# Substitutions in a nanobody against a bacterial cofactor biosynthesis domain

A valine sat in a loop near the end of the target chain, offering a branched, nonpolar side chain beside polar backbone groups. The target was a bacterial dinitrogenase iron-molybdenum cofactor biosynthesis domain-containing protein, and the binder was a nanobody of 118 residues. All structures and binding effects described here were computed, not measured.

Target sequence: MKIAITAHGEDRQATVDSRFGRADYFVLYDEEKDAWTALPNTQNLEAAHGAGIQAGQTLAKTGARVLITGHVGPKAFKVLQAEQIAMYSLGEMNGTAAEALAAFQSGKLTAIAVPNALDMKK

Starting nanobody: EVQLVESGGGLVQPGGSLTLSCAASGSTSSINGMAWYRQAPGKKRELVAGINGDGATYYMDSVKGRFTISRDNAKNSVYLQMNSLRAEDTAVYYCAALRARPPPPEYWGQGTLVTVSS

Predicted starting complex, target first:
């Protein structure tokens, strides 16, 4: 199973990023291979609009089944749910991607059952 | 294992109100969030409203200000208060529960029919 974590850098020691669509990187952990990889999201995937939708589509192509992030807006949520990617919240965590993975594996993270992004339209 | 039982559906006139209830039983300590979905004939099932484990709520745009979701943790129940009902709210309403760990991530009730008609 592949687990994706939104982060400010490309390795397991990178600080987690609470934003999904605007995250710098997806740090990926492959449980079968016990291996870490990264996928950049820094190219501002048409950031004017649809960043969360496009990030969700990009993530689906990696084969990830789990996403660990802070907040997911309604449009991104729809894409991730349609791709059958389970979503978990970082809450107030500021640690590393490796620490976020450990928290997930020990059942300490809250699932995102419905969109939880603040509406930042202002 | 979790069982979900919906109740409160029925026939109501436009502008009327209904309260839907969803009671969870079984291994309920693993439930992390609960939501209401609806499905009209010939349409895809859509998310209507929900509560995450941390208490954050969500409403689809067309029901904001008319529907209110609430949770009673002591009874392992979630409620959907539906006011100012419209014909387009006619659907089978399903309760769903999400667990803290995948898989299987979700439990579904059997649905309760809401019909809004003159």

Residues were numbered sequentially along each chain, with no antibody scheme. In the starting model, the binder's Leu47 and Tyr58 lay against that valine, Val114, while its Asn32, Asn52 and Leu98 met the same loop. Elsewhere, binder Tyr37 hydrogen-bonded to target Gln81, and binder Pro102 rested on target Tyr88 and Phe104. Each candidate was made from, and compared with, the best design so far, called the parent sequence.

1. The substitution p.Gly50Met replaced a CDR2 glycine that grazed target Val114. Predicted affinity was far lower, and the nanobody could not be placed reliably. There was probably too little room for a side chain.

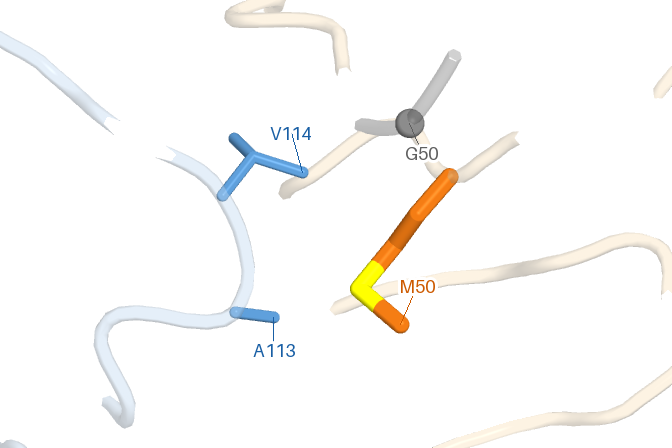
The p.Gly50Met site, with the old residue in gray, the new side chain in orange, and target Ala113 and Val114 in blue. Throughout, dashed lines are the polar contacts of just the one model drawn; the text follows the consensus of the predictions, so the two can differ.

2. In CDR3, p.Arg99Gly + p.Glu106Phe removed two charged residues, the arginine brushing target Tyr88 and Ala111 and the glutamate brushing Gln81. The pair came out ahead in the prediction and became the parent sequence. Gly99 only skimmed Ala111, as Phe106 did Gln81, but binder Pro104 settled onto target Ala86 and Tyr88 while Pro102 left Tyr88. The loop may have found a better fit, though neither substitution could be credited alone.

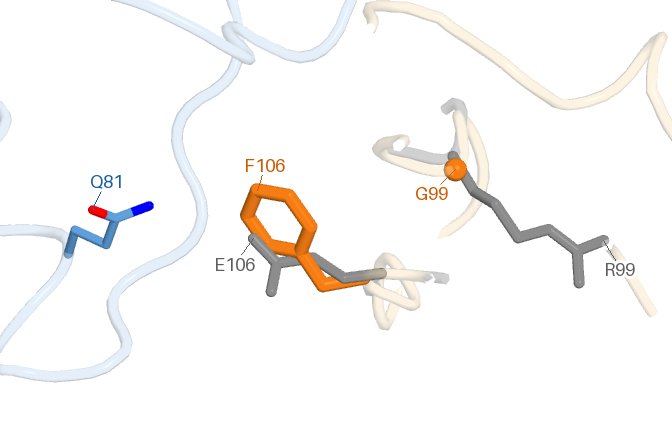
The substitutions p.Arg99Gly + p.Glu106Phe, with target Gln81.

3. Back in CDR2, p.Ile51Tyr + p.Tyr58Ile changed an isoleucine at the fringe of target Val114 and a tyrosine lying against Pro74, Val114 and Pro115. The calculation strongly disfavored this candidate and gave no dependable arrangement. Aromatic rings stack well on prolines, so losing Tyr58 was a plausible cause, as was the added bulk at position 51.

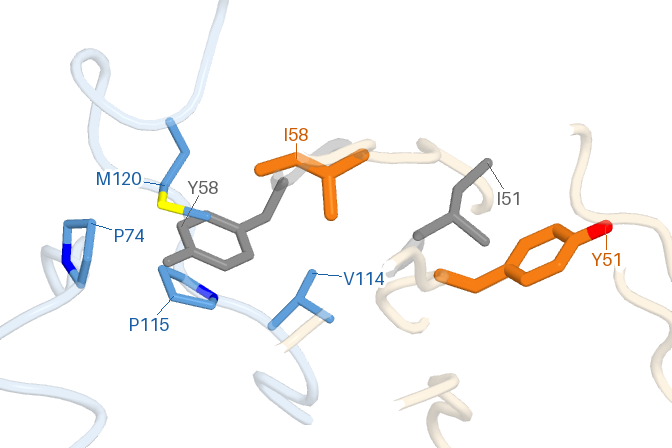
The substitutions p.Ile51Tyr + p.Tyr58Ile, with target Pro74, Val114, Pro115 and Met120.

4. With p.Asn52Trp + p.Tyr58Trp, tryptophans replaced that same tyrosine and a CDR2 asparagine that hydrogen-bonded to the backbone of target Ala113 and Val114. The candidate was predicted to bind much more weakly, and its placement was uncertain. Tryptophan probably could not reproduce the asparagine's bonds, although either large ring might have crowded the loop.

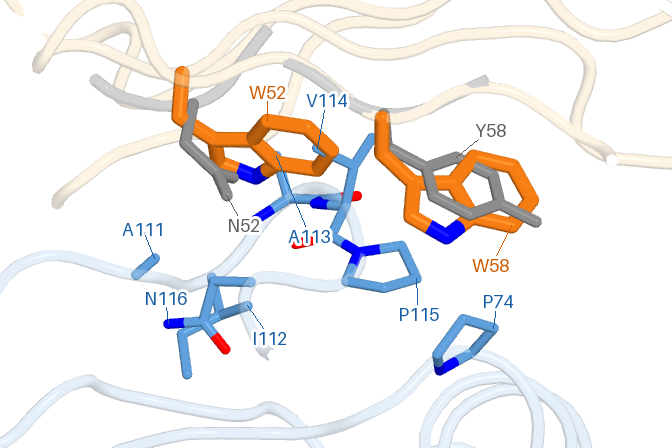
The p.Asn52Trp + p.Tyr58Trp candidate laid onto the parent's pose, with target Pro74 and Ala111 through Asn116.

5. In CDR1, p.Asn32Leu exchanged an amide resting on target Ala111 for a hydrocarbon of similar size. It came out behind in the prediction. Leucine still rested on Ala111, so the contacts did not explain the loss.

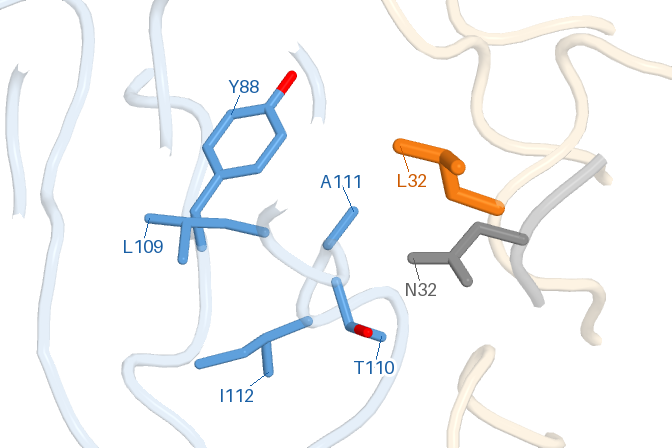
The p.Asn32Leu site, with target Tyr88 and Leu109 through Ile112.

6. The substitution p.Asn52Val put a branched, nonpolar residue where asparagine had bonded to the backbone of target Ala113 and Val114. It was predicted to diminish binding greatly, and no trustworthy complex emerged. Valine's side chain cannot form hydrogen bonds, which likely mattered here.

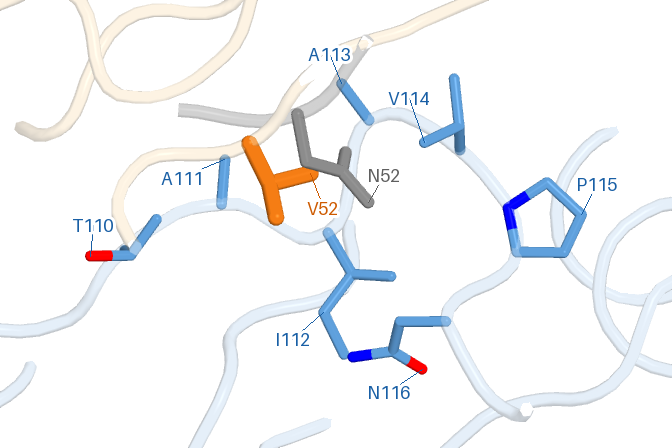
The p.Asn52Val site, with target Thr110 through Asn116.

7. With p.Gly50Trp, the largest side chain replaced the glycine beside target Val114. The candidate fell far behind in the prediction, without a settled binding position. As with methionine, crowding seemed the likely cause.

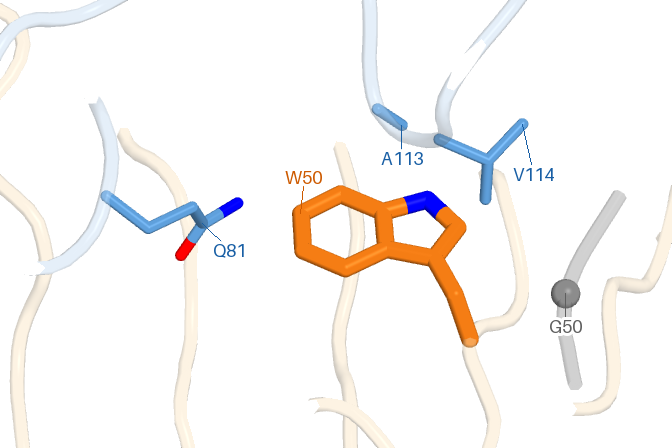
The p.Gly50Trp site, with target Gln81, Ala113 and Val114.

8. In CDR3, p.Gly99Phe added a ring where glycine had just reached target Ala111. Predicted affinity was much lower. Phenylalanine made only glancing contact with target Tyr88 and Ala111, so it may have restricted the loop's shape while burying little in return.

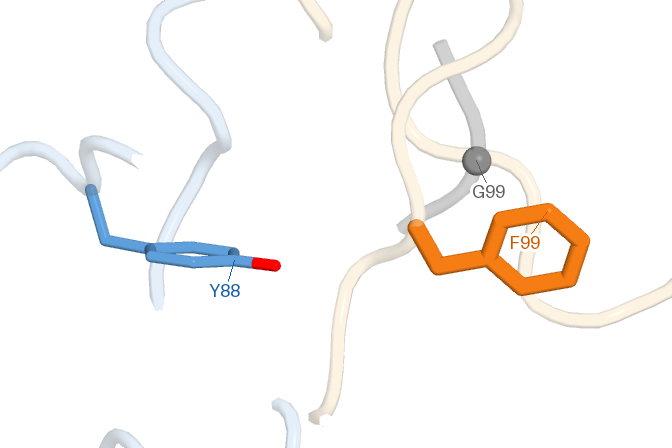
The p.Gly99Phe site, with target Tyr88.

9. Further along CDR3, p.Pro104Asp replaced the proline seated on the target's strand residues Ala86 and Tyr88. This was heavily disfavored by the calculation. Aspartate kept no lasting contact with the target, suggesting that a charged group was a poor replacement for a rigid, nonpolar ring on this patch.

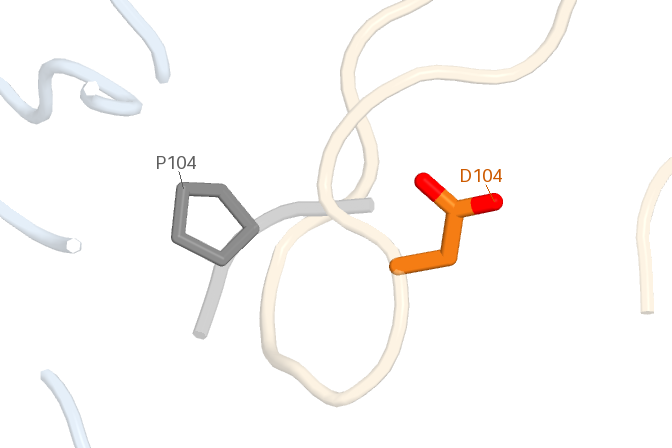
The p.Pro104Asp site, with the old binder laid onto the new pose and no target residue near enough to draw.

10. The substitution p.Asn52Ser shortened the side chain bonded to the backbone of target Ala113 and Val114 while keeping it polar. The candidate was predicted to bind far more weakly, with no reliable docking geometry. A short hydroxyl apparently could not stand in for the amide.

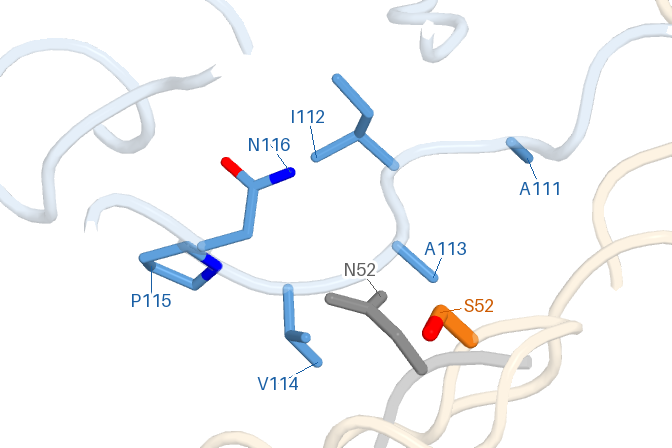
The p.Asn52Ser site, with target Ala111 through Asn116.

11. In p.Ala35Leu + p.Phe106Leu, leucines replaced a CDR1 alanine that grazed target Val114 and the CDR3 phenylalanine that grazed Gln81. The pair came out far behind in the prediction. Binder Leu35 and Asn52 now pressed on target Ala113, but Leu106 held no stable contact, Leu98 left target Ala111, and Pro104 left Tyr88. Bulk at position 35 may have displaced CDR3, though losing the phenylalanine could also have been responsible.

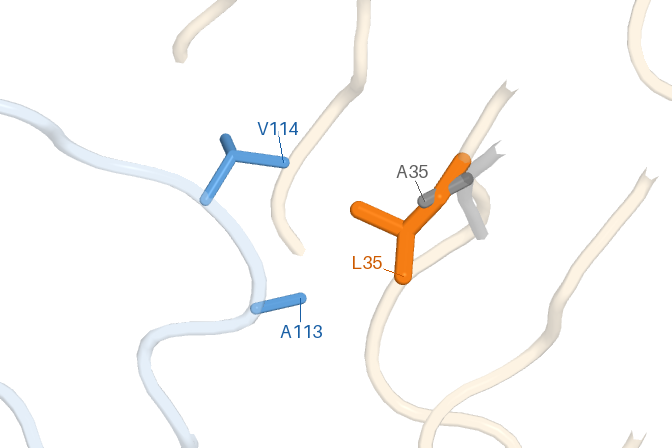
The p.Ala35Leu site, with target Ala113 and Val114.

12. With p.Asn52Asp, the residue bonded to the backbone of target Ala113 and Val114 kept its shape but gained a negative charge. Predicted affinity was far lower, and the complex was poorly defined. Aspartate lacks the amide's hydrogen-bond donor. Together with valine and serine, it suggested that this position needed both a donor and asparagine's reach.

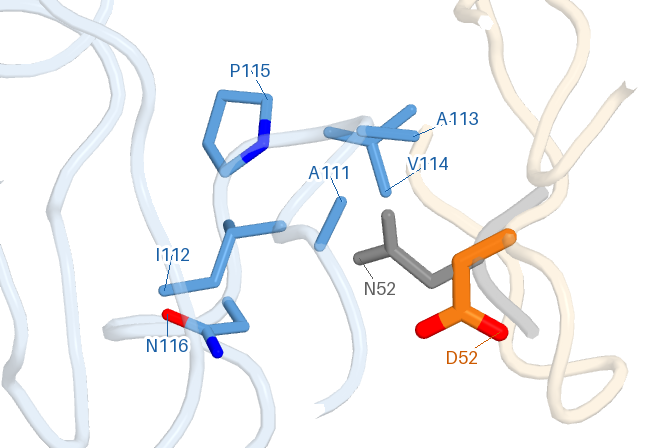
The p.Asn52Asp site, with target Ala111 through Asn116.

13. The substitution p.Gly50Ala added a single methyl group to the glycine bordering target Val114. The calculation strongly disfavored it and found no convincing placement. Since alanine fared like methionine and tryptophan, the position seemed to require either the space or the backbone freedom of glycine.

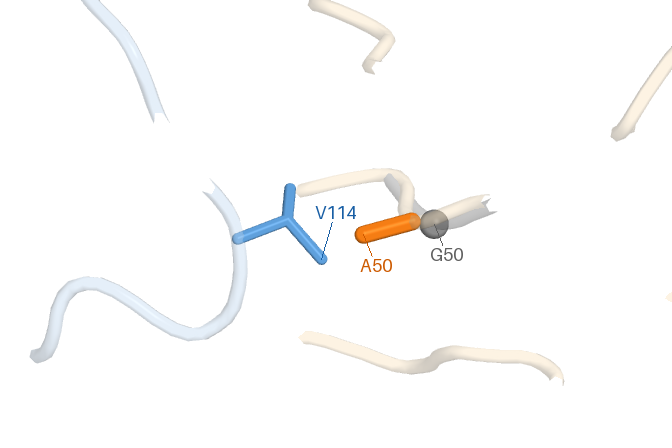
The p.Gly50Ala candidate laid onto the parent's pose, with target Val114.

14. Also in CDR2, p.Ala56Ser added a hydroxyl to an alanine in faint contact with target Val114. It was predicted to boost binding and was carried into the parent sequence. Serine lightly touched target Asn116, and binder Pro102 regained target Tyr88. A polar residue may have suited this polar neighbor, but so light a contact explained little.

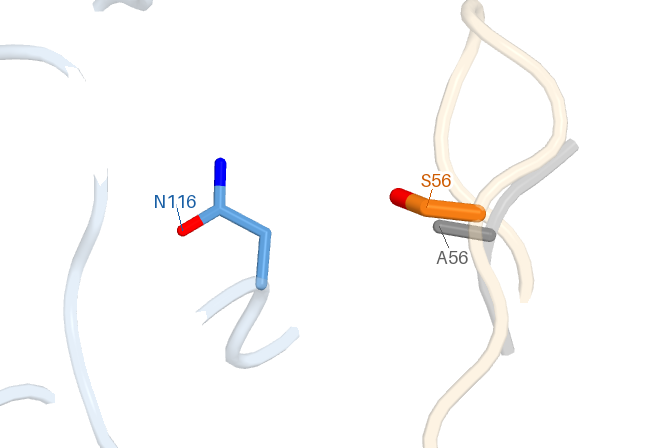
The p.Ala56Ser site, with target Asn116.

15. The pair p.Gly50Trp + p.Thr57Val altered CDR2 residues that skimmed target Val114 and Pro115, respectively. This candidate was predicted to bind much more weakly, and its position remained unresolved. Tryptophan at position 50 had done the same alone, so little could be learned about the valine.

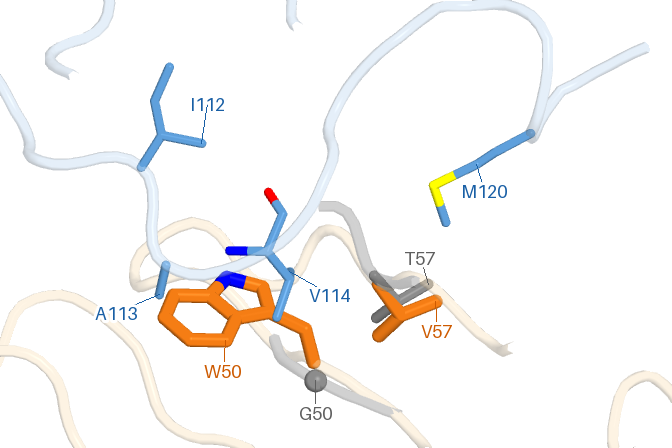
The p.Gly50Trp + p.Thr57Val candidate laid onto the parent's pose, with target Ile112, Ala113, Val114 and Met120.

16. At the base of CDR3, p.Leu98Pro replaced a leucine lying against target Ala111 and Ala113. Predicted affinity was higher, and the candidate became the parent sequence. Proline kept both contacts while the nanobody shifted. Binder Tyr37 leaned onto target Gln81, the Gly99 backbone hydrogen-bonded to target Tyr88, and Arg101 formed a salt bridge with target Glu31. In exchange, binder Pro102 left target Phe104, and binder Pro104 left Ala86 and Tyr88. Proline's constrained backbone may have steered the loop toward its new polar partners.

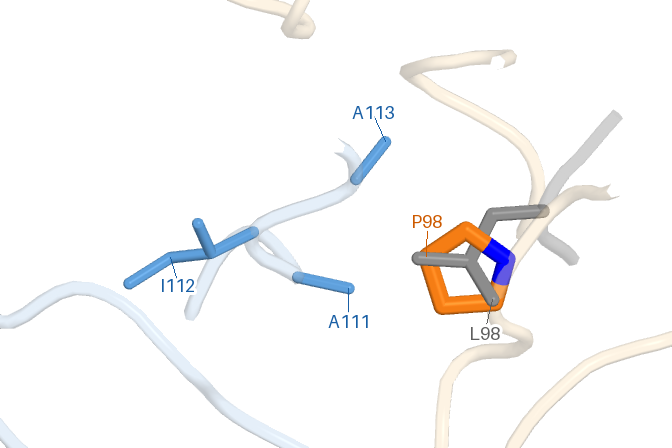
The p.Leu98Pro site, with target Ala111, Ile112 and Ala113.

17. In CDR1, p.Met34Val shortened a methionine at the margin of target Ala113 and Val114. Predicted affinity was essentially unchanged, and the parent sequence was retained. Valine made the same faint contacts, suggesting that neither side chain contributed much to the interface.

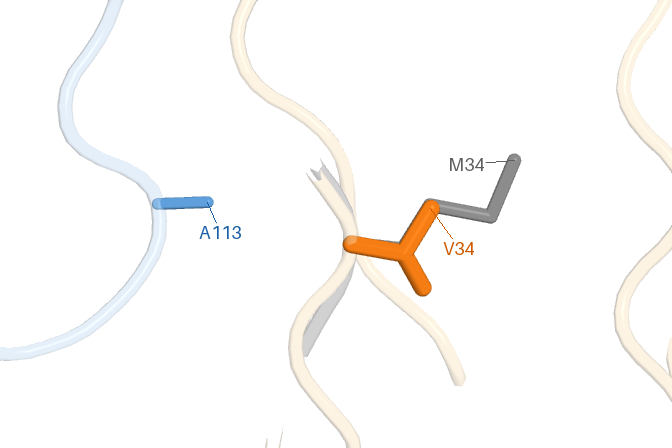
The p.Met34Val site, with target Ala113.

The best design overall was candidate 16, which carried p.Ala56Ser + p.Leu98Pro + p.Arg99Gly + p.Glu106Phe. It was predicted to bind far more tightly than the starting nanobody, and its interface was modelled with confidence.

Final nanobody: EVQLVESGGGLVQPGGSLTLSCAASGSTSSINGMAWYRQAPGKKRELVAGINGDGSTYYMDSVKGRFTISRDNAKNSVYLQMNSLRAEDTAVYYCAAPGARPPPPFYWGQGTLVTVSS

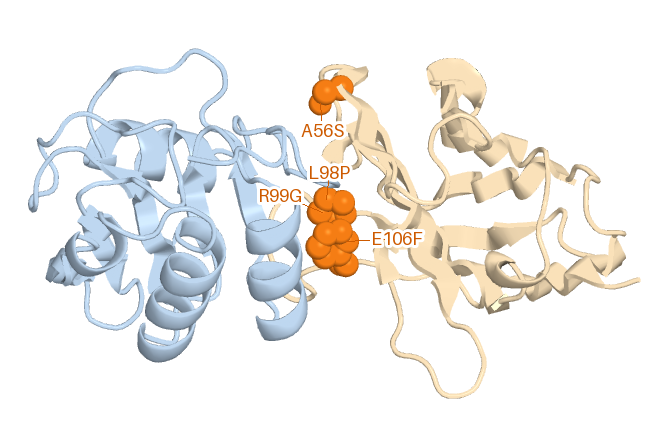
The whole final complex, with the target in pale blue, the binder in pale orange, and side chains that differ from the start as orange spheres.

What, then, did this target want from a binder? Around target Val114, the predictions favored a close fit, with glycine at binder position 50 and asparagine at 52 to bond with the loop's backbone. Binder Leu47 and Tyr58 supplied nonpolar and aromatic cover for Val114 and Pro115, although neither was varied alone. Serine was preferred to alanine at 56, and asparagine to leucine at 32.

In CDR3, the predictions favored proline at 98, against target Ala111 and Ala113, and glycine at 99, whose backbone bonded to target Tyr88. In the final model, binder Arg101 paired its positive charge with target Glu31, Pro102 covered target Val66, Ala86 and Tyr88, and Pro105 met target Gln84 and Ala86. The binder's aromatic Tyr37 and Phe106 both lay against target Gln81.

The calculations argued against every side chain tried at position 50 and every replacement tried for Asn52. In the loop as it stood before Pro98, they also disfavored a bulky ring at 99 and aspartate at 104.